The target is the phosphocarrier protein HPr.

Target sequence: MYEKTVVVKNKTGLHARPAAMFVQTANKFKSEIFIEKEGKKVNAKSIMGVMSLAVSQGTTITISAQGEDEKDAVEALVELVESKFGEE

Starting nanobody, numbered sequentially along its chain: EVQLVESGGGVVQPGGSLRLSCAASGFISSNLPMYWYRQAAGIERELIAAIYIRGRTHYVDSVKGRFTISRDNSENTMYLQMNSLRAEDTGLYYCARFDFEESGGDVRIYDIWGQGTLVTVSS

Predicted complex (target, then binder):
């Protein structure tokens, strides 16, 4: 298992377009991937799951993965968050 | 309309090298992630390499150390340098990126694809 904590800095957080980018990126990896906010952990490959977290700007999240590509999966998702999903 | 065009494929001997290019037209200037996939006969397309917004790269194990994905300063062209080619690298190589579709107020994200460029590794 591999995990990292990152702060969401884009203005829209994980809504609509950023959430879809996050989920589609997660789905490119074979590992099981989870995203956690304030103790609530959901499947990062589920758009409904990710949207249910209601992640806003300034929120700290934990991205975790377990599988053969777990490190690459977490790092790709962290980069997506740190790059503000190409929005700002 | 966004279009991706791959080039650089060809026939090469085992151990040889090729450099593939993916030119994008109609793109906005953002550094969205881009991907290389390959498809061998009778097999589904497989992701082999990715380059992300800030330049982080990802490779599947079968190509690590042999292939290098890169993006030029214009951000409209992506490359795949393929070294130490093997027969099992034979296939169609596609580039891909995210595209967005808006319908009824919803936003959908999916990959768009180029037409593919054929790489044949044979003696």
């Amino acid at each position: 298992m591999y995990e990292k904590t990152v702060v969401v800095k884009n203005k829209t957080g994980l809504h609509a377009r950023p959430a879809a980018m996050f989920v589609q990126t997660a789905n490119k990896f074979k590992s099981e991937i989870f995203i956690e906010k304030e103790g609530k952990k959901v499947n990062a490959k589920s758009i409904m799951g990710v949207m249910s977290l209601a992640v806003s700007q300034g929120t700290t999240i934990t991205i975790s993965a377990q599988g053969e590509d777990e490190k690459d999966a977490v790092e790709a998702l962290v980069e997506l968050v740190e790059s503000k999903f190409g929005e700002e | 309309e966004v279009q991706l065009v791959e080039s650089g494929g060809g026939v090469v001997q085992p151990g040889g090298s090729l450099r593939l290019s993916c030119a994008a037209s109609g793109f906005i200037s953002s550094n969205l992630p881009m991907y290389w996939y390959r498809q061998a006969a009778g097999i589904e397309r497989e992701l082999i390499a990715a380059i992300y917004i800030r330049g982080r790269t990802h490779y599947v194990d079968s190509v690590k150390g042999r292939f290098t994905i890169s993006r030029d300063n214009s951000e409209n062209t992506m490359y795949l340098q393929m070294n130490s080619l093997r027969a099992e690298d034979t296939g169609l190589y596609y580039c891909a990126r995210f595209d967005f579709e808006e319908s009824g107020g919803d936003v959908r994200i999916y990959d768009i694809w180029g037409q593919g460029t054929l790489v044949t590794v044979s003696s």

Every structure and binding outcome here is a computed prediction, and nothing has been measured.

## Trial 1: Y35I

Can isoleucine stand in for the tyrosine at position 35 of the binder's CDR1?

Result: Predicted binding is far weaker with Y35I. Y35 rests against target K28, whereas the mutant cannot be placed reliably on HPr. The ring may give the lysine a broad surface that a short, branched side chain cannot.

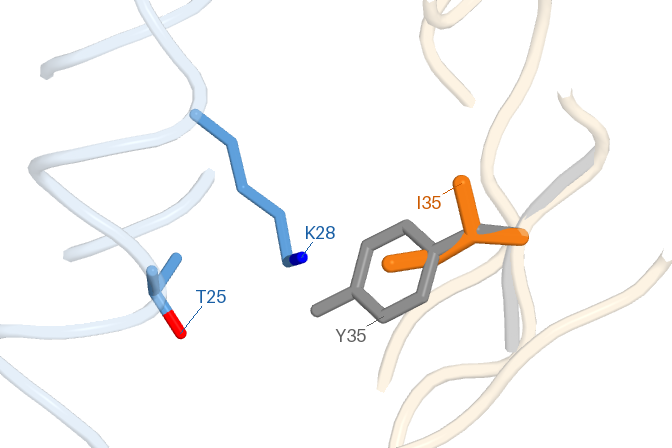
Y35I laid onto the earlier pose, with the old side chain gray, the new one orange and target T25 and K28 blue. Dashes in these pictures mark polar contacts in a single prediction; the text follows the consensus of the predictions, so the two can differ.

## Trial 2: F98S

What happens when F98 in the binder's CDR3 becomes a small, polar serine?

Result: F98S underperforms badly in silico. The phenylalanine touches target M21, Q24, T25 and K28, and the serine variant yields no trustworthy complex. A polar group may be poorly suited to this spot.

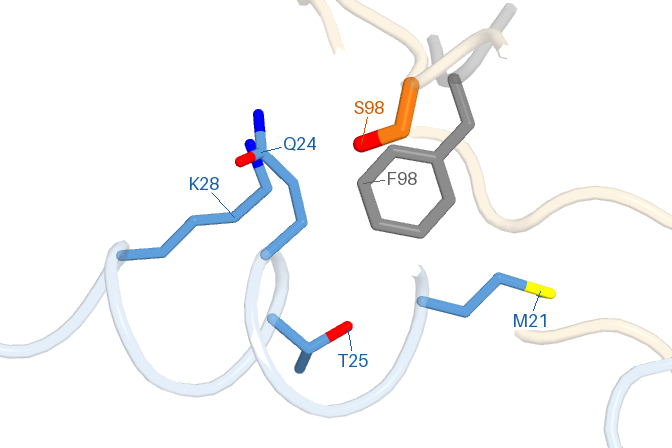
F98S beside target M21, Q24, T25 and K28.

## Trial 3: R54L

How does the binder fare with leucine replacing R54 in CDR2?

Result: Computed binding goes up, and R54L joins the incumbent. The salt bridge to target E82 disappears, but leucine keeps the backbone hydrogen bond to E79 and the packing against E79, E82 and S83. Nonpolar contact along this helix seems to matter more than the charge.

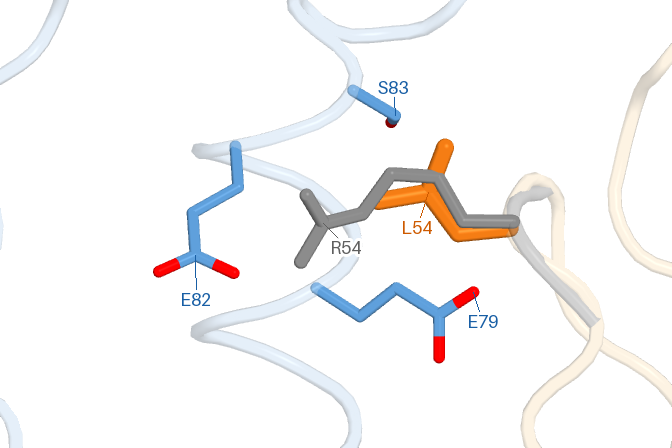
R54L with target E79, E82 and S83.

## Trial 4: Y52R

Does arginine suit position 52 of the binder's CDR2?

Result: Y52R is far inferior by the score. Tyrosine lies against target A76 and E79; arginine keeps the A76 contact and forms a salt bridge with E79, but the binder shifts. Binder Y35 picks up target Q24 and binder F98 reaches A20, while binder L54 loses its backbone hydrogen bond to E79 and its packing with E79 and E82. The gains apparently cannot repay the disturbance to CDR2.

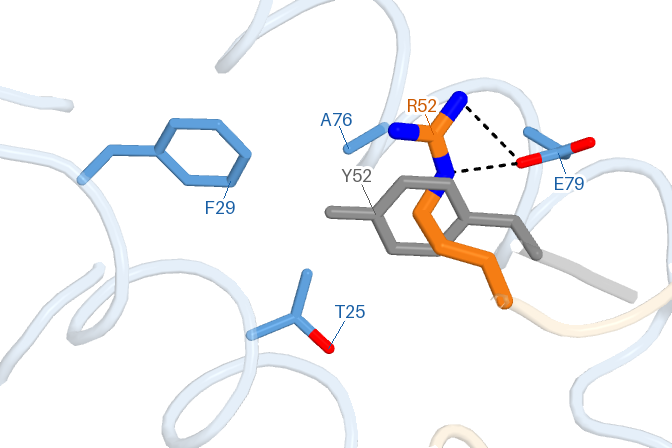
Y52R among target T25, F29, A76 and E79.

## Trial 5: F98P

What does proline do in place of binder F98?

Result: F98P outperforms the incumbent in silico and is carried forward. In the incumbent, phenylalanine contacts target Q24 and K28. Proline only grazes Q24, while binder N31 gains a contact with target G86. Local packing does not explain the gain, but proline may hold CDR3 in a favorable shape, which serine would not.

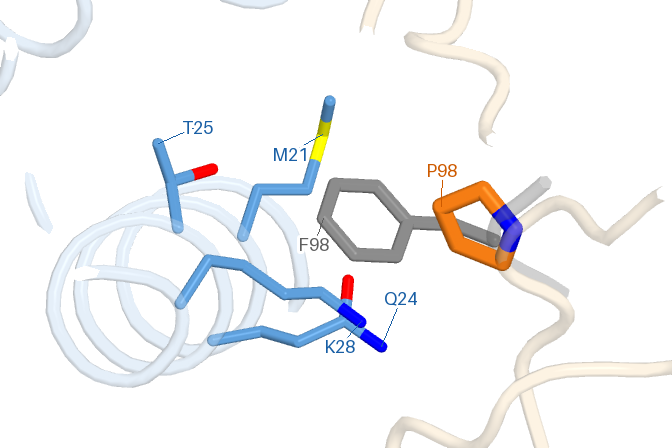
F98P near target M21, Q24, T25 and K28.

## Trial 6: V107W

What follows when V107 in the binder's CDR3 grows into tryptophan?

Result: Computed binding goes down with V107W. Valine touches target A16 and R17, and tryptophan reaches A20 as well. The added contact does not account for the decline, though the large ring may be awkward to accommodate.

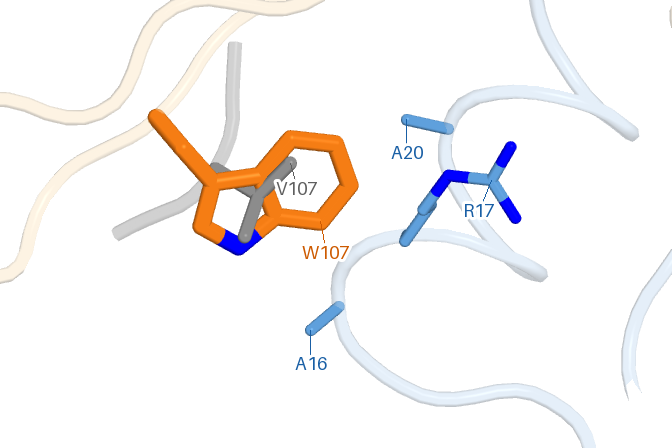
V107W with target A16, R17 and A20.

## Trial 7: P98N

How does asparagine compare with the binder's new proline at 98?

Result: P98N makes predicted binding much weaker. Asparagine meets target Q24 more fully, yet binder N31 loses target G86 and binder I109 loses target M21. Together with the serine result, this suggests that small polar residues support the loop less well than phenylalanine or proline.

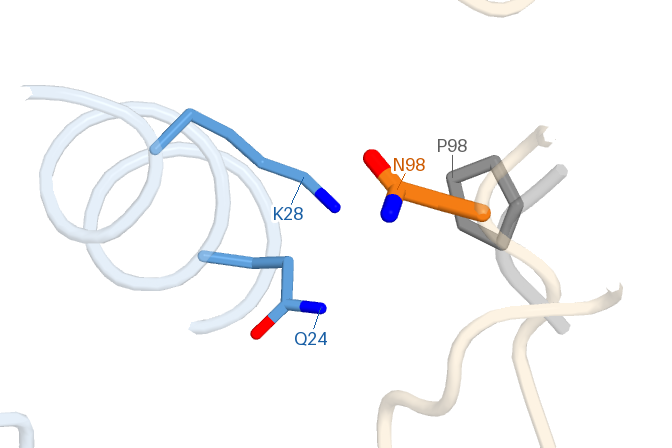
P98N beside target Q24 and K28.

## Trial 8: R56K

Does it matter if lysine supplies the positive charge of binder R56 in CDR2?

Result: R56K is about level by the score, so the incumbent stays. Arginine forms salt bridges with target E75 and E79. Lysine keeps the E75 bridge and the backbone hydrogen bond to E79, and lies against E79 without pairing with its charge.

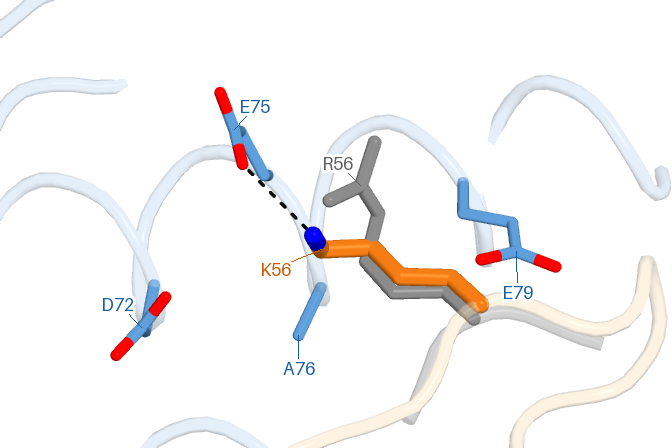
R56K near target E75 and E79.

## Trial 9: R56S

And what if binder R56 becomes an uncharged serine?

Result: Predicted binding is essentially unchanged by R56S, and arginine is retained. The salt bridges to target E75 and E79 vanish, but serine keeps the backbone hydrogen bond to E79 and adds a side-chain one. Charge looks dispensable here, at least when hydrogen bonding remains.

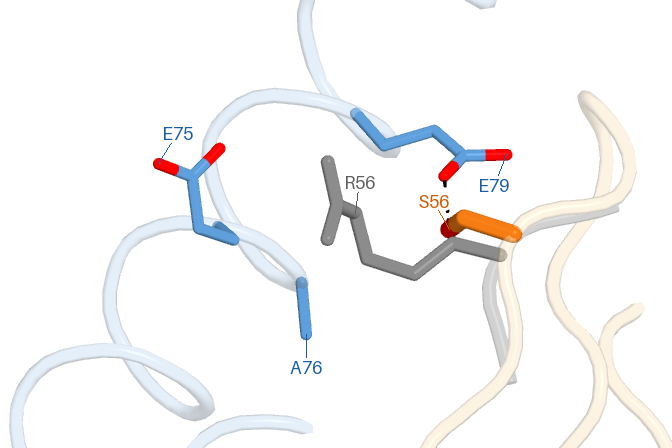
R56S with target E75, A76 and E79.

## Trial 10: I53Y

How does tyrosine serve in place of I53 in the binder's CDR2?

Result: Computed binding drops sharply with I53Y. Isoleucine nestles against target S83 and F85, while tyrosine keeps only S83. Binder N31 also loses target G86, binder L54 loses E82, and binder R56 loses its bridge to E75. The larger, more polar ring probably fits poorly and unsettles its neighbors.

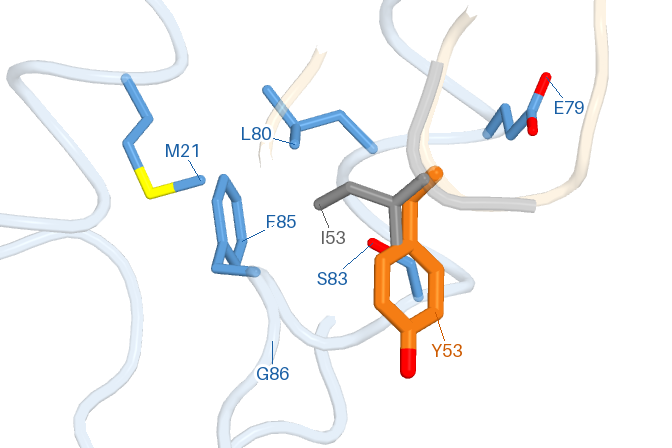
I53Y among target M21, E79, L80, S83, F85 and G86.

## Trial 11: V107L

What is the effect of leucine at binder position 107?

Result: V107L roughly ties with the incumbent in silico and is not adopted. Like valine, leucine touches target A16 and R17. The site seems to tolerate a modest aliphatic change better than the bulk of tryptophan.

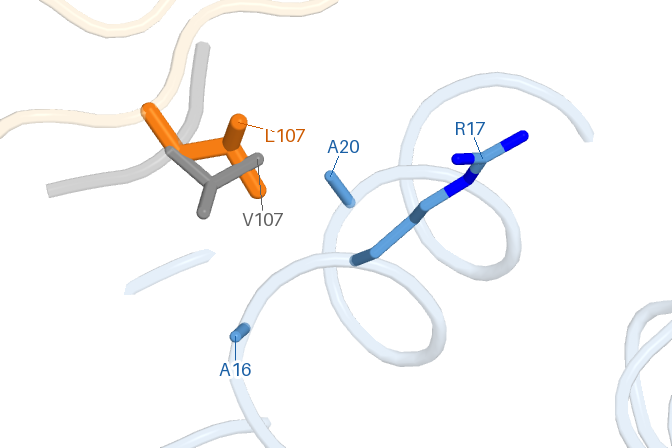
V107L beside target A16, R17 and A20.

## Trial 12: F100Y

What comes of adding a hydroxyl to F100 in the binder's CDR3?

Result: F100Y is inferior by the score. Both rings lie against target R17 and M21, so the contacts leave the difference unexplained. The hydroxyl may give up water without finding a partner.

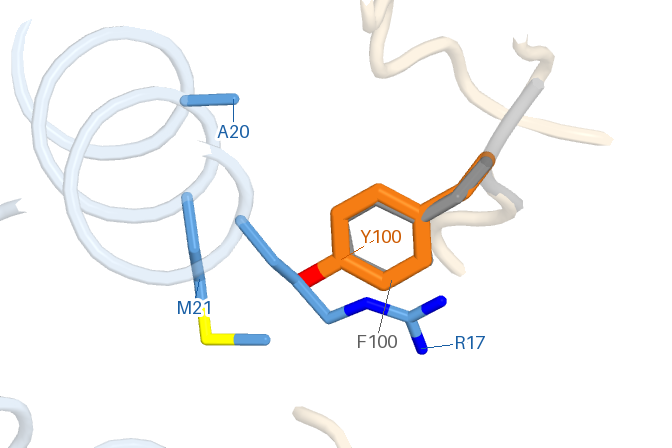
F100Y with target R17, A20 and M21.

## Trial 13: F100W

Does the larger ring of tryptophan suit binder position 100?

Result: Predicted binding is weaker with F100W. Where phenylalanine engages target R17 and M21, tryptophan merely brushes R17. Its shape presumably keeps it from settling onto the same surface.

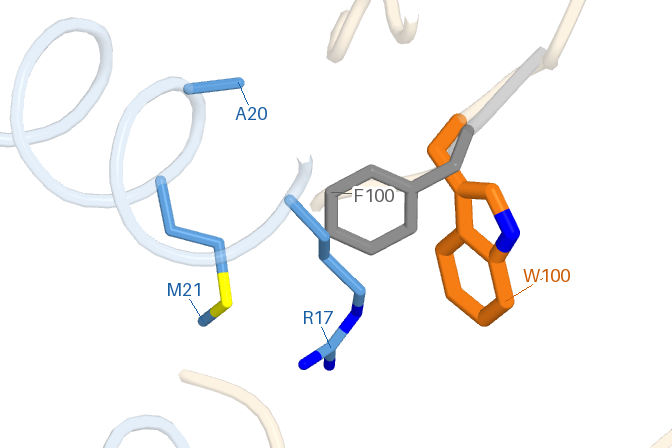
F100W near target R17, A20 and M21.

## Trial 14: H58Y

What changes when H58 in the binder's CDR2 becomes tyrosine?

Result: H58Y is superior by the score and enters the incumbent. Histidine contacts target F29 and D72 and hydrogen-bonds to D72; tyrosine keeps the packing without that bond. A larger aromatic face beside F29 may be worth more than the polar interaction.

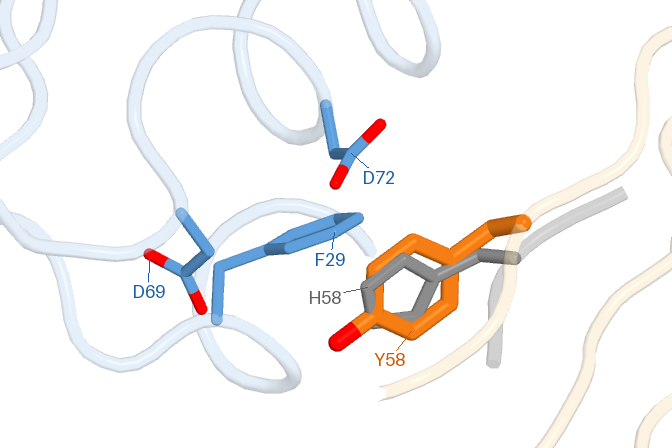
H58Y with target F29, D69 and D72.

## Trial 15: F100M

Can a flexible methionine take over from binder F100?

Result: F100M underperforms in silico. Methionine still reaches target R17 and M21, but binder L32 loses its own contact with M21. Given the tyrosine and tryptophan results, the site appears to prefer a flat, nonpolar ring of phenylalanine's size.

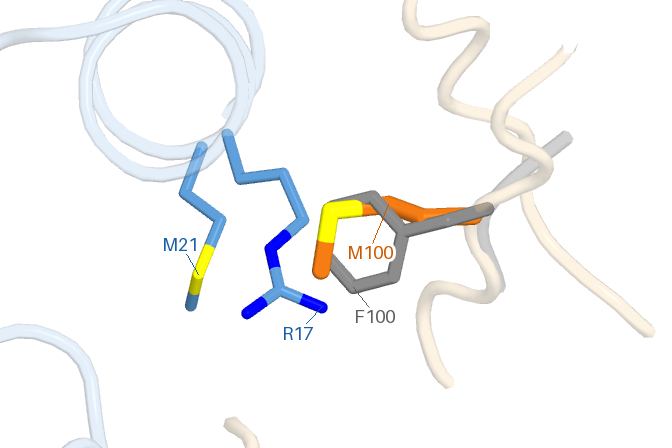
F100M beside target R17 and M21.

## Trial 16: Y52N

How does the binder respond to asparagine in place of Y52?

Result: Computed binding falls steeply with Y52N. The incumbent's tyrosine sits against target A76, and no dependable placement emerges for the mutant. Since arginine also fares poorly, the aromatic ring may help seat CDR2.

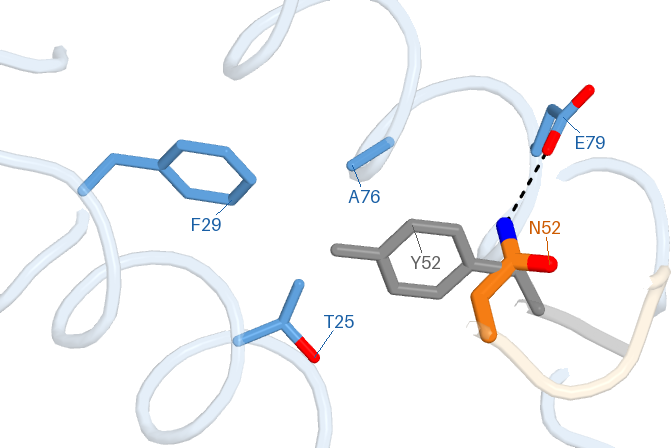
Y52N among target T25, F29, A76 and E79.

## Trial 17: G55D

What does aspartate do at G55 in the binder's CDR2?

Result: G55D weakens predicted binding, and glycine stays. The backbone hydrogen bond to target E79 survives, so no lost contact explains the outcome. Repulsion from E79 or strain in a turn suited to glycine are plausible causes.

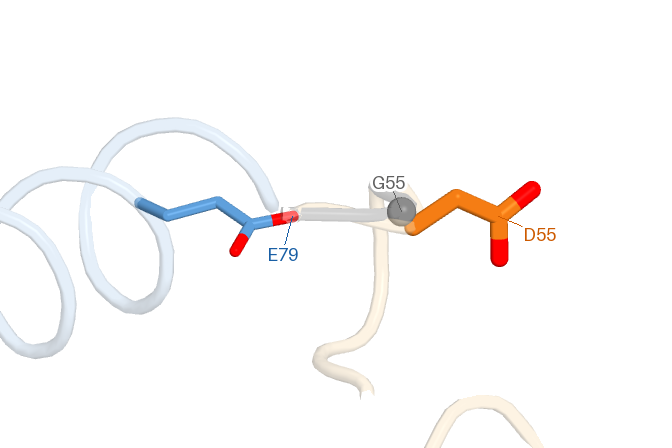
G55D next to target E79.

## What the predictions favor

The best design carries R54L+F98P+H58Y. Its predicted binding is far stronger than that of the starting nanobody, and its interface is modelled with confidence.

Final sequence: EVQLVESGGGVVQPGGSLRLSCAASGFISSNLPMYWYRQAAGIERELIAAIYILGRTYYVDSVKGRFTISRDNSENTMYLQMNSLRAEDTGLYYCARPDFEESGGDVRIYDIWGQGTLVTVSS

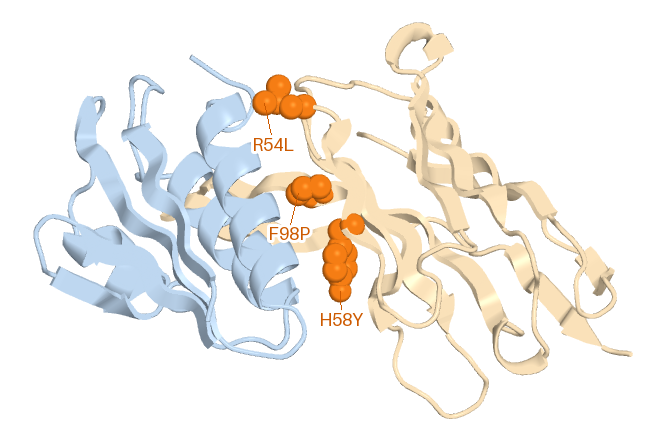
The final complex, with HPr pale blue, the binder pale orange and the side chains changed by R54L+F98P+H58Y as orange spheres.

Along HPr's acidic helix, the predictions favor a CDR2 whose backbone at positions 54 to 56 hydrogen-bonds to target E79. Around that anchor they prefer binder Y52 against target A76, I53 against S83 and F85, leucine at 54, glycine at 55, and tyrosine at 58 beside target F29 and D72. Positive charge is not automatically useful: position 56 accepts arginine, lysine or serine, and arginine is the poorer choice at 52 and 54.

On the target stretch from A16 to K28, they favor a binder with proline at 98, phenylalanine at 100, valine or leucine at 107, and tyrosine at 35. Binder Y37 and D111 make polar contacts with target K28, E102 pairs with target R17, and L32 and I109 cover target M21, though no trial tests these positions.

The predictions argue against replacing the binder's rings at 35, 52 and 100, placing small polar residues at 98, putting bulky aromatics at 53 or 107, and adding an acid at 55.